Mutating a nanobody against an Mrr domain protein

The target is a restriction endonuclease type IV Mrr domain-containing protein.

Target sequence: MTGYEFEHFLKTLFGKMGYRVEHTKLSGDQGADLIISKLGEKIVVQAKRQSAKINNKAIQQAVAAVKHYGADRGMVVTNSQFTRSAVELANSNNIELLNRSELQKLIGKYF

Starting nanobody, numbered sequentially along the chain: QVQLVESGGGLVQPGGSLRLSCVASGFIGNDIVVNWFRQAPGKEREFVAGVLPFLDLTYYADSVKGRFTVSRDDAKNTVYLQMNSLKPEDTGVYYCKRHPLSDDSVLWGQGTQVTVSS

A model of the two together, with the target as the first chain:
Amino acid sequence: MTGYEFEHFLKTLFGKMGYRVEHTKLSGDQGADLIISKLGEKIVVQAKRQSAKINNKAIQQAVAAVKHYGADRGMVVTNSQFTRSAVELANSNNIELLNRSELQKLIGKYF
Amino acid sequence: QVQLVESGGGLVQPGGSLRLSCVASGFIGNDIVVNWFRQAPGKEREFVAGVLPFLDLTYYADSVKGRFTVSRDDAKNTVYLQMNSLKPEDTGVYYCKRHPLSDDSVLWGQGTQVTVSS
């Protein structure tokens, strides 16, 4: 339930940012919750709603999702923080990270 | 029909405090964004602070971080803005805005005047 609500919120947010937004078949299916696209660029998005910091597992899932869905890049979005090792892994694999602070700025701008 | 009413504005000296209320006449759900904005004379309306309960998020413009706090009382369908360490540049009309995630029905309150002056 709460994960579905977070995905719905992100769909609304990314829509306001000008992206076309699609849900994957199942929440978290093949490591992606949403597929967003704009100007011919396709991005797979993994949404993580939790209190604990996001670790390397989420980054590895996003990397796999990029390959599975044939996307141009991946993104992990959370209302929490990322561990330092997750940040380093994301940087090495060209995965964009949106943490709590970045999410808060986007809500203030688009809502 | 839901309506929003702001209150708690007034005249206050620099360094003072005020607590604004935004009371909804209807239900405020966890999936509803409530944002505070302000508009100084001759300026555009700017974001101040907001809350989205189901993500446990409260968020602030850089100019008010550490001085303003948003809180919510679900039993009273009310969102509060606690404003401390007020400065003359905080002067303006403060509005609350209700934005449900489930539809595009955006509502604005009438506004409440805050004046920070010697």

All structures and binding effects here are computed predictions, and none comes from an experiment.

Q: What is the predicted effect on binding of the nanobody mutation Phe54 to Met?

A: Positive. In the CDR2 loop, Phe54 rests against the target's Glu5, Phe6 and Phe9, with a backbone hydrogen bond to its Arg49. Methionine gives up Phe6 and keeps the rest, so a flexible nonpolar chain may simply fit this helix better than a rigid ring. This mutant becomes the running best.

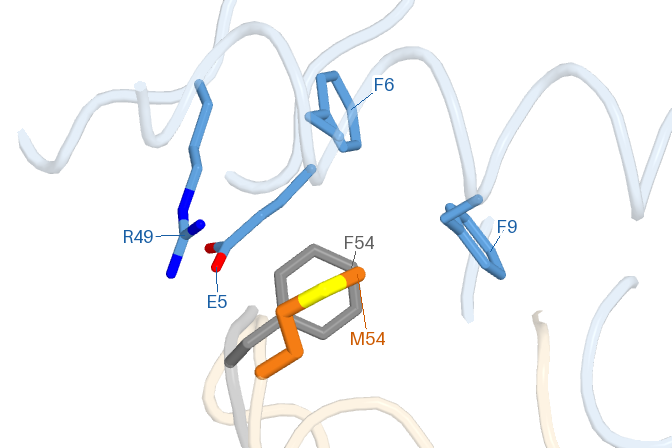
Phe54 to Met, with the old side chain gray, the new one orange, and target residues Glu5, Phe6, Phe9 and Arg49 blue. Here and below, any dashes link polar atoms that lie close in one sampled model; the text goes by what most predictions agree on, which may be fewer bonds.

Q: Is the Met54 to Arg mutant's predicted binding stronger or weaker?

A: Weaker. Methionine lies against the target's Glu5 and Phe9, whereas the arginine mutant cannot be placed reliably. Pairing with Glu5 might look attractive, but a charge probably sits poorly beside the target's Phe9 and Arg49. Met54 stays.

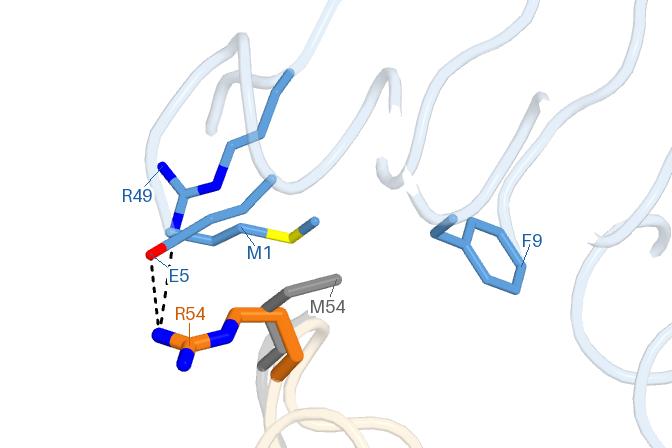
Met54 to Arg, with target residues Met1, Glu5, Phe9 and Arg49.

Q: Briefly, what is the expected effect of Met54 to His?

A: It is expected to diminish binding. No dependable arrangement emerges to replace methionine's contacts with the target's Glu5 and Phe9. Histidine restores a ring, but a polar one, which suggests that hydrophobic character matters here. Met54 is kept.

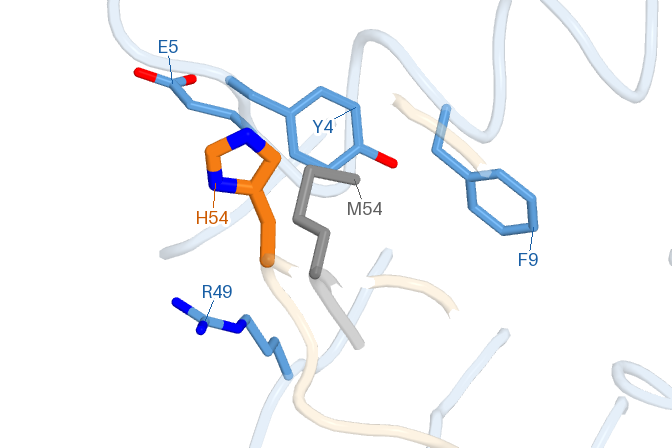
Met54 to His, with target residues Tyr4, Glu5, Phe9 and Arg49.

Q: Do Leu55 to Tyr, Leu57 to Gly and Tyr59 to Phe together damage the interface?

A: Yes, predicted binding suffers badly. In the running best, these CDR2 residues cover much of the site: Leu55 meets the target's Phe6, Phe9 and Arg49, Leu57 its Arg100, and Tyr59 its Gln104 and Ile107. The mutant's placement is uncertain, and no single mutation can be blamed. All are dropped.

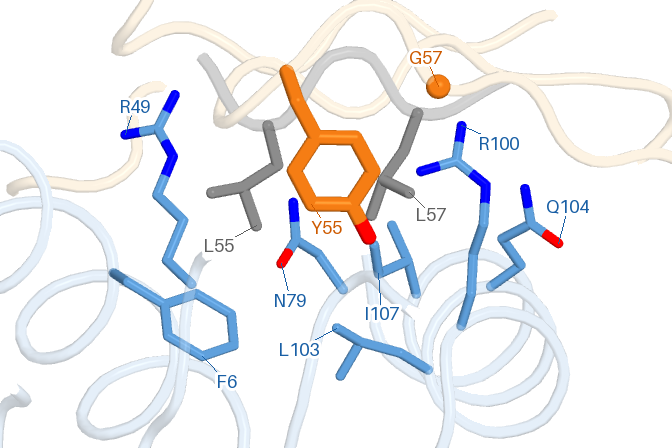
Leu55 to Tyr and Leu57 to Gly, overlaid on the earlier pose, with target residues including Phe6, Arg49 and Arg100.

Q: Would Leu57 to Met be a gain or a loss for binding?

A: A large predicted gain. Leucine touches only the target's Arg100, while methionine also reaches its Asn79, Leu103 and Gln104. The longer, unbranched chain appears to fill space that leucine cannot. Although the binder's Leu55 loses contact with target Arg49, Met57 joins Met54 in the running best.

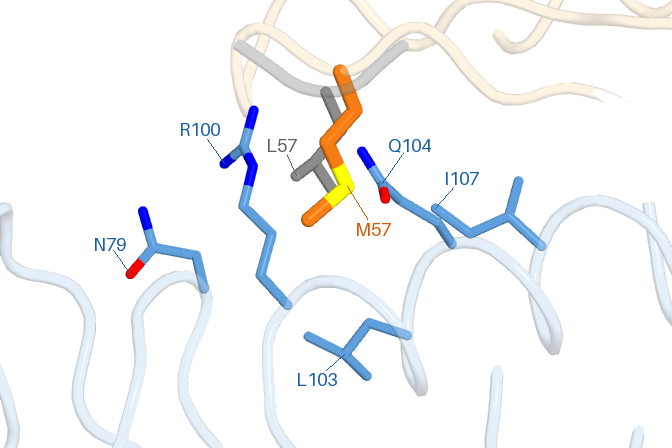
Leu57 to Met, with target residues Asn79, Arg100, Leu103, Gln104 and Ile107.

Q: What does Tyr59 to Lys do to modelled binding?

A: Negative, and strongly so. The tyrosine lies along a target helix, over Gln104, Ile107 and Gly108. With lysine, no convincing complex forms, perhaps because a thin, charged chain cannot cover the flat surface that a glycine leaves. Tyr59 stays.

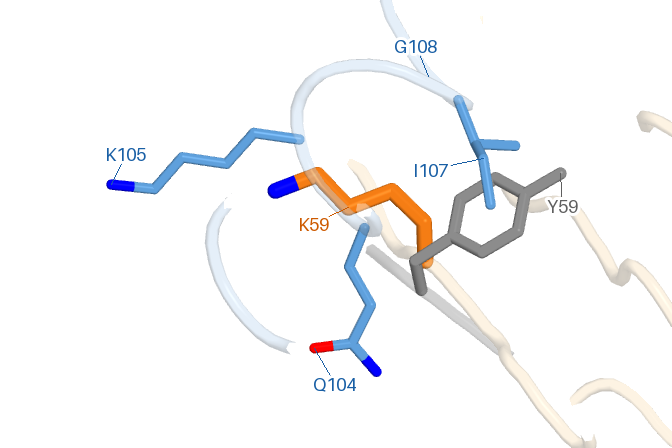
Tyr59 to Lys, with target residues Gln104, Lys105, Ile107 and Gly108.

Q: Which word fits the Lys97 to Trp mutant's predicted binding, stronger or weaker?

A: Much weaker. Lys97, in CDR3, leans on the target's Phe111. Tryptophan might seem a natural partner for that ring, but the mutant has no trustworthy binding position, possibly because the bulky indole lacks room. Lys97 is retained.

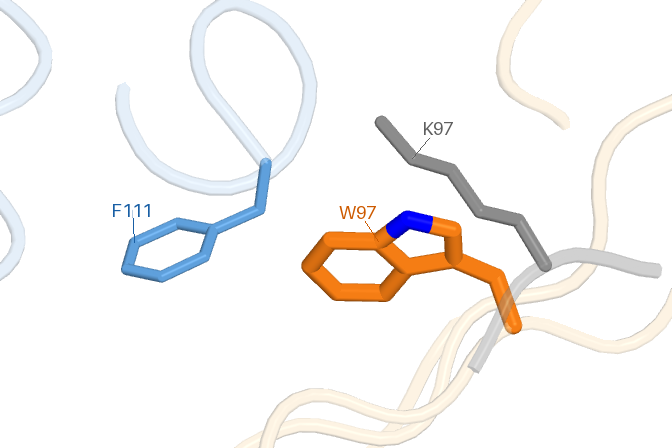
Lys97 to Trp, with target residue Phe111.

Q: A short answer, please: what is Leu55 to Asp expected to do?

A: Diminish binding greatly. Leu55 nestles against the target's Phe6 and Phe9 and makes a backbone hydrogen bond to its Arg100. Aspartate leaves the complex poorly defined, and burying a carboxylate beside aromatic rings is probably costly. The mutation is discarded.

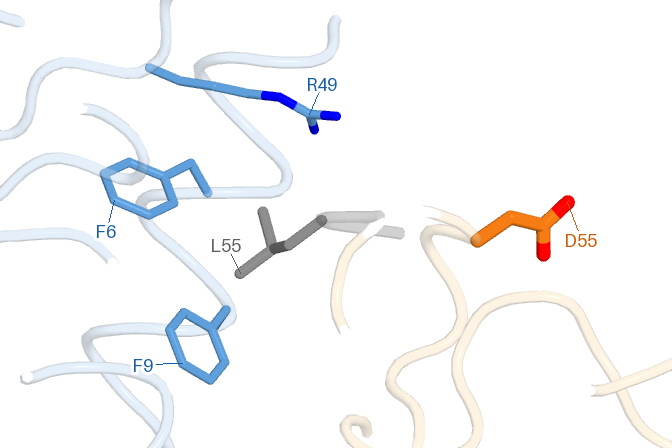
Leu55 to Asp, overlaid on the earlier pose, with target residues Phe6, Phe9 and Arg49.

Q: Is the interface harmed by combining Leu52 to Tyr, Leu55 to Val and Leu101 to Ala?

A: Yes, binding is predicted to suffer severely. These leucines converge on the target's Phe9 from CDR2 and CDR3, and the mutant cannot be positioned with confidence. Enlarging one while shortening the others may spoil the fit around that ring, though their effects cannot be separated. The leucines remain.

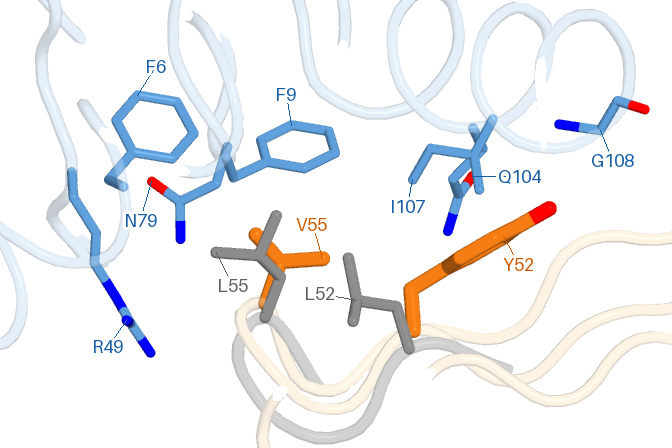
Leu55 to Val and Leu52 to Tyr, overlaid on the earlier pose, with target residues including Phe6, Phe9 and Ile107.

Q: Would Tyr59 to Arg, Leu101 to Ile and Asp104 to Glu add up to a gain or a loss?

A: A predicted loss. Arg59 only grazes the helix that tyrosine covers. Ile101 trades the target's Phe9 and Phe111 for its Glu5 and His8, and Glu104 lacks aspartate's salt bridge to target Lys16. The nanobody shifts, bringing its Ile32 onto the target's Phe9, Thr12 and Phe111 while its Phe47, Met57 and Thr58 each lose an interaction. The new contacts apparently fail to compensate, and the running best stands.

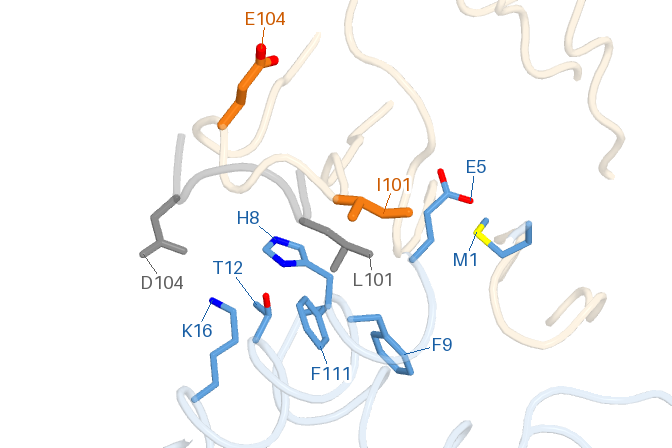
Leu101 to Ile and Asp104 to Glu, with target residues including Glu5, His8, Phe9 and Lys16.

Q: What is the computed effect of Asn35 to Leu, Leu52 to Ser and Tyr59 to Trp?

A: Negative, by a wide margin, with no reliable bound arrangement. Leucine's side chain cannot replace the hydrogen bond from Asn35, in CDR1, to the backbone of target Phe111. Serine offers target Phe9 little nonpolar surface, and tryptophan may crowd the helix beneath Tyr59. Any of these could contribute, and none is kept.

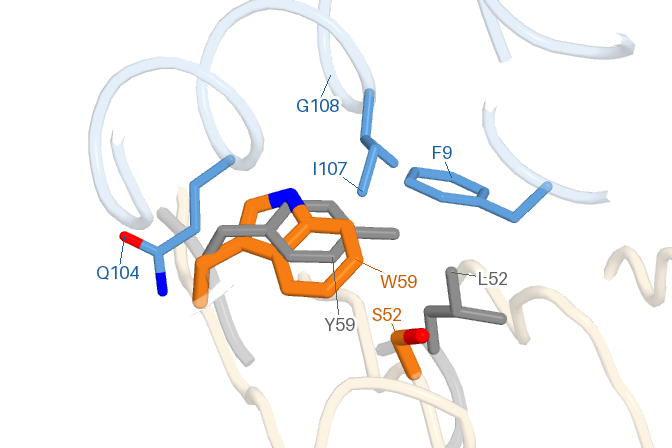
Tyr59 to Trp and Leu52 to Ser, with target residues Phe9, Gln104, Ile107 and Gly108.

Q: Stronger or weaker: how is the Tyr59 to Phe mutant predicted to bind?

A: Far weaker. The ring still meets the target's Gln104 and Ile107 but loses its Gly108, and the binder's Met57 slips off target Leu103. The hydroxyl may help seat this part of CDR2, although the contacts do not fully explain so large a drop. Tyr59 is kept.

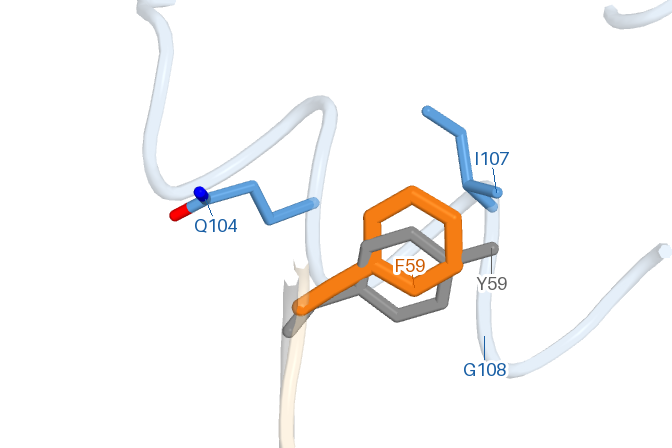
Tyr59 to Phe, with target residues Gln104, Ile107 and Gly108.

Q: In brief, what is the expected effect of Val33 to Ile, His99 to Phe and Asp104 to Asn?

A: They are expected to enhance binding. Ile33, in CDR1, keeps valine's contacts with the target's Ile107 and Phe111. Phe99, in CDR3, gives up histidine's hydrogen bond to target Lys16 but still lies against Lys16 and Phe111 and adds Thr12. Asn104 loses the salt bridge to Lys16 and merely brushes Thr12. Better nonpolar packing may outweigh the lost polar bonds, but the credit belongs to the set. All three enter the running best.

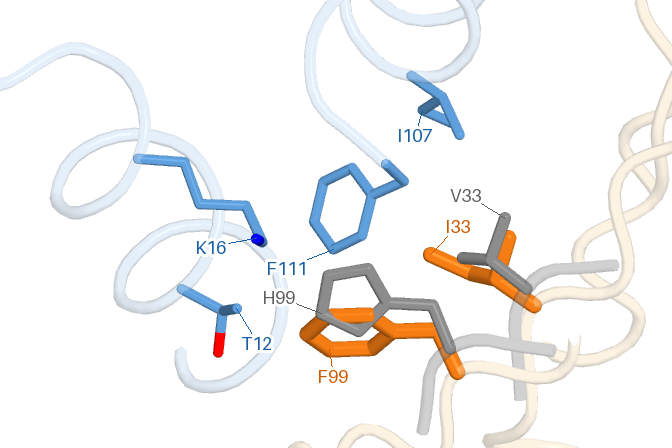
His99 to Phe and Val33 to Ile, with target residues Thr12, Lys16, Ile107 and Phe111.

Q: Does Ile33 to Trp damage the interface?

A: Yes, modelled binding suffers heavily. Isoleucine tucks against the target's Ile107 and Phe111, whereas the tryptophan mutant finds no clear placement. A space that accepts valine or isoleucine is probably too tight for an indole. Ile33 stays.

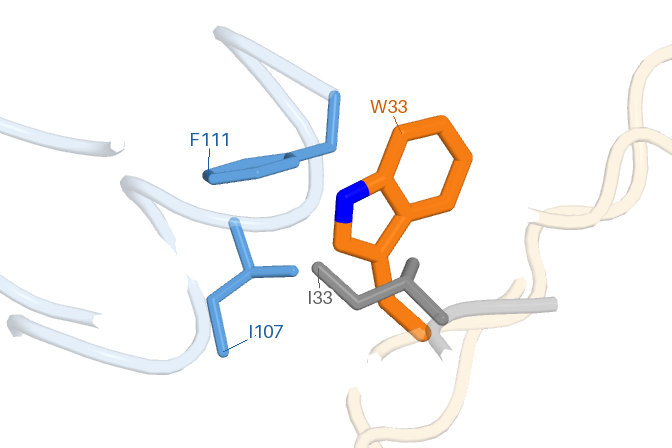
Ile33 to Trp, overlaid on the earlier pose, with target residues Ile107 and Phe111.

Q: Would Asn30 to Ser, Asp31 to Leu and Val106 to Asp be a gain or a loss?

A: A loss in predicted binding. None of the original residues touches the target steadily, and of the replacements only Leu31 does, at target Glu5. Elsewhere, the binder's Ile33 gains target Phe9 and its Leu55 gains target Asn79, but Leu55 loses its bond to target Arg100 and Met57 leaves target Leu103. The harm may therefore be indirect. The set is dropped.

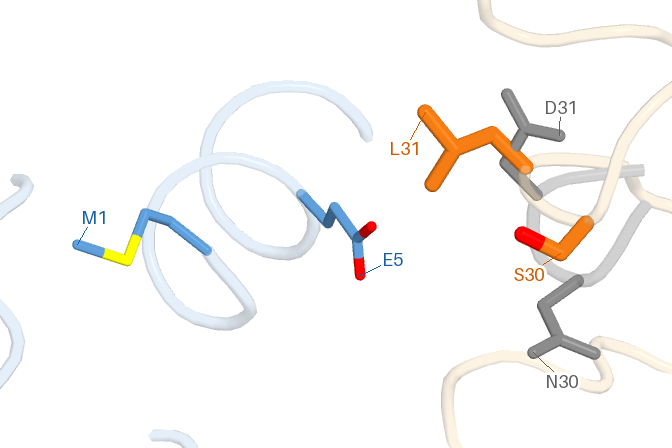
Asp31 to Leu and Asn30 to Ser, with target residues Met1 and Glu5.

Q: What word describes the predicted effect of Asn30 to Ser, Met54 to Val and Asn104 to Leu?

A: Negative, sharply so. Met54 by now spans the target's Met1, Glu5 and Phe9, and the shorter valine misses Phe9, though it makes a backbone hydrogen bond to target Arg49. Ser30 skims target Glu5, and Leu104 makes no lasting contact. The binder's Leu52 and Leu55 gain contacts, but its Lys97 and Leu101 lose the target's Phe111 and Thr12, respectively. Poorer coverage of the aromatic rings is a plausible cause, though no mutation is isolated. None is carried forward.

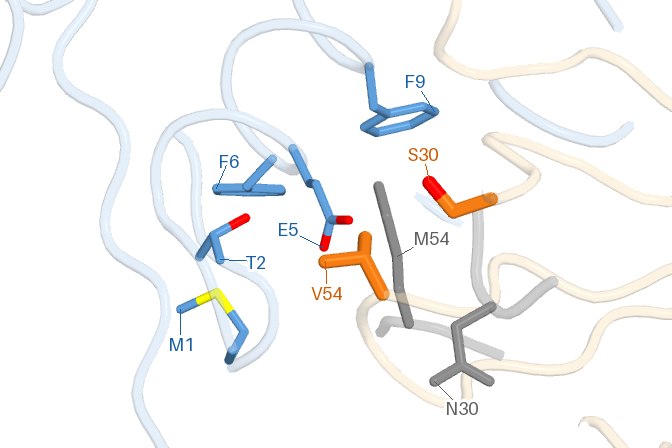
Met54 to Val and Asn30 to Ser, with target residues including Met1, Glu5 and Phe9.

Q: With Ile33 to Arg, Lys97 to Arg and Phe99 to Leu, is computed binding stronger or weaker?

A: Much weaker. The original residues all touch the target's Phe111, and the mutant has no well-defined position. A new charge at 33, a larger charged group at 97 or the missing ring at 99 could each disturb that cluster. The running best is unchanged.

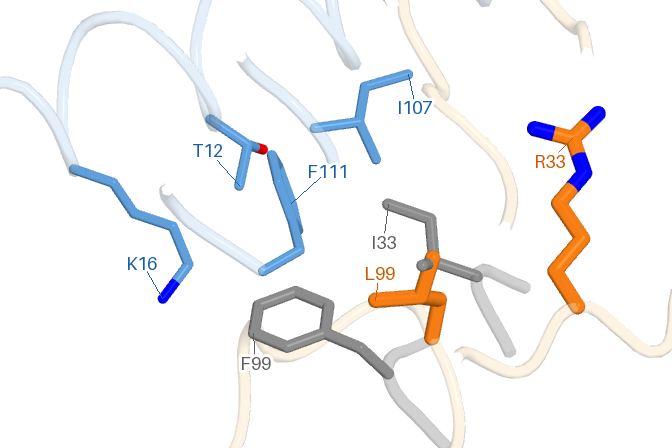
Ile33 to Arg and Phe99 to Leu, overlaid on the earlier pose, with target residues Thr12, Lys16, Ile107 and Phe111.

Q: What should be expected of Pro53 to Ile?

A: It is expected to diminish binding. Neither residue holds a steady contact with the target, but the neighbours change. The binder's Met54 loses target Met1, and its Leu55 loses target Phe9 and the bond to Arg100, while its Ile33 and Leu52 gain contacts. Proline's rigid backbone probably helps shape CDR2, and Pro53 stays.

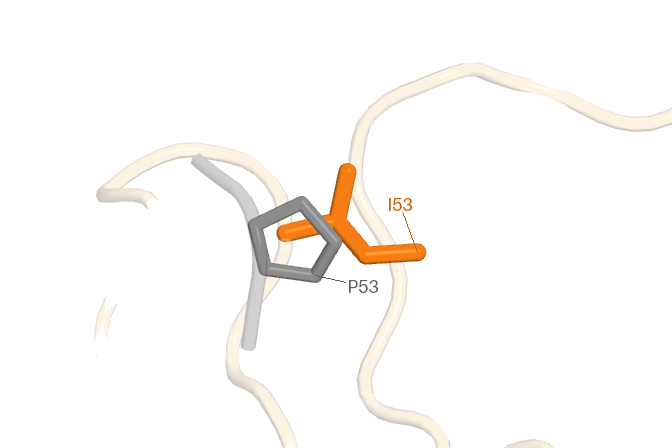
Pro53 to Ile, with no target residue near enough to be drawn.

Q: Can you tell me whether Leu55 to Glu damages the interface?

A: Yes, predicted binding suffers greatly. Glutamate touches the target's Met1, forms a salt bridge with its Arg49 and a hydrogen bond with its Asn79, and keeps the backbone bond to its Arg100. However, it abandons the target's Phe6 and Phe9. As with aspartate, the likely lesson is that a charged group cannot replace leucine's hydrophobic contact. Leu55 is retained.

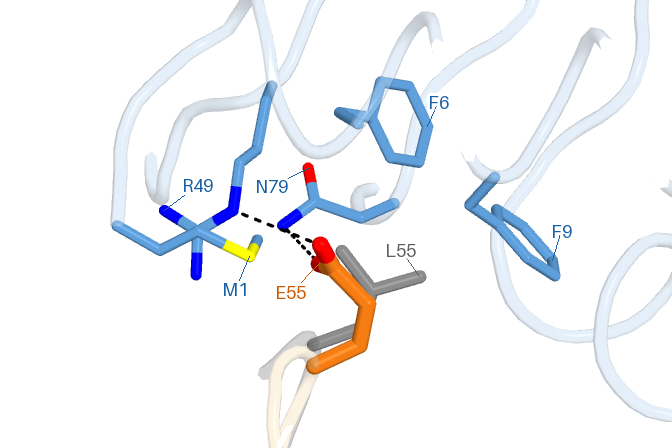
Leu55 to Glu, with target residues Met1, Phe6, Phe9, Arg49 and Asn79.

The best design overall carries Val33 to Ile, Phe54 to Met, Leu57 to Met, His99 to Phe and Asp104 to Asn. It is predicted to bind far better than the starting nanobody, and its interface is modelled with confidence.

Final sequence: QVQLVESGGGLVQPGGSLRLSCVASGFIGNDIIVNWFRQAPGKEREFVAGVLPMLDMTYYADSVKGRFTVSRDDAKNTVYLQMNSLKPEDTGVYYCKRFPLSDNSVLWGQGTQVTVSS

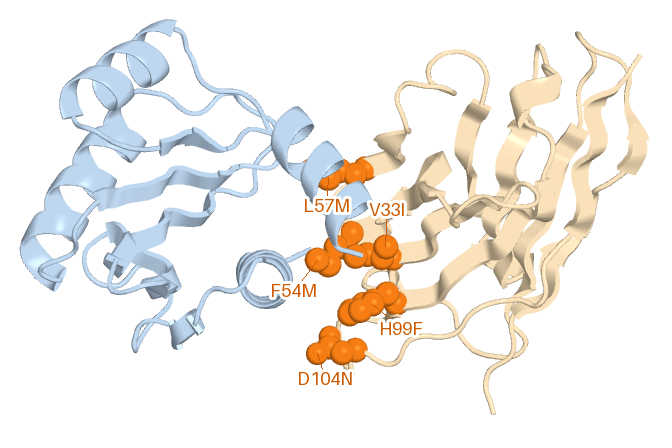
The final complex, with the target pale blue, the binder pale orange and the side chains that differ from the start as orange spheres.

The predictions favor a binder that covers the target's Phe6, Phe9 and Phe111 with well-fitted, mostly nonpolar side chains. CDR2 carries much of the interface. It does best with flexible methionine at 54, leucine at 55 against the aromatic rings, and methionine at 57 reaching toward target Leu103. Position 59 favors tyrosine, hydroxyl included, over the target's Gln104, Ile107 and Gly108. The binder's Leu52 adds to the cover of target Phe9, its Pro53 seems to hold the loop in shape, and backbone hydrogen bonds tie that loop to the target's Arg100 and Gln104.

Around target Phe111, the favored binder has a compact aliphatic residue at 33, a hydrogen-bonding asparagine at 35, lysine at 97, phenylalanine at 99 and leucine at 101, although 35, 99 and 101 are tested only in combinations. The predictions argue against arginine or histidine at 54, acidic residues at 55, tryptophan at 33 or 97, and replacing Pro53 or Tyr59. Where a salt bridge comes at the cost of nonpolar packing, they favor keeping the packing.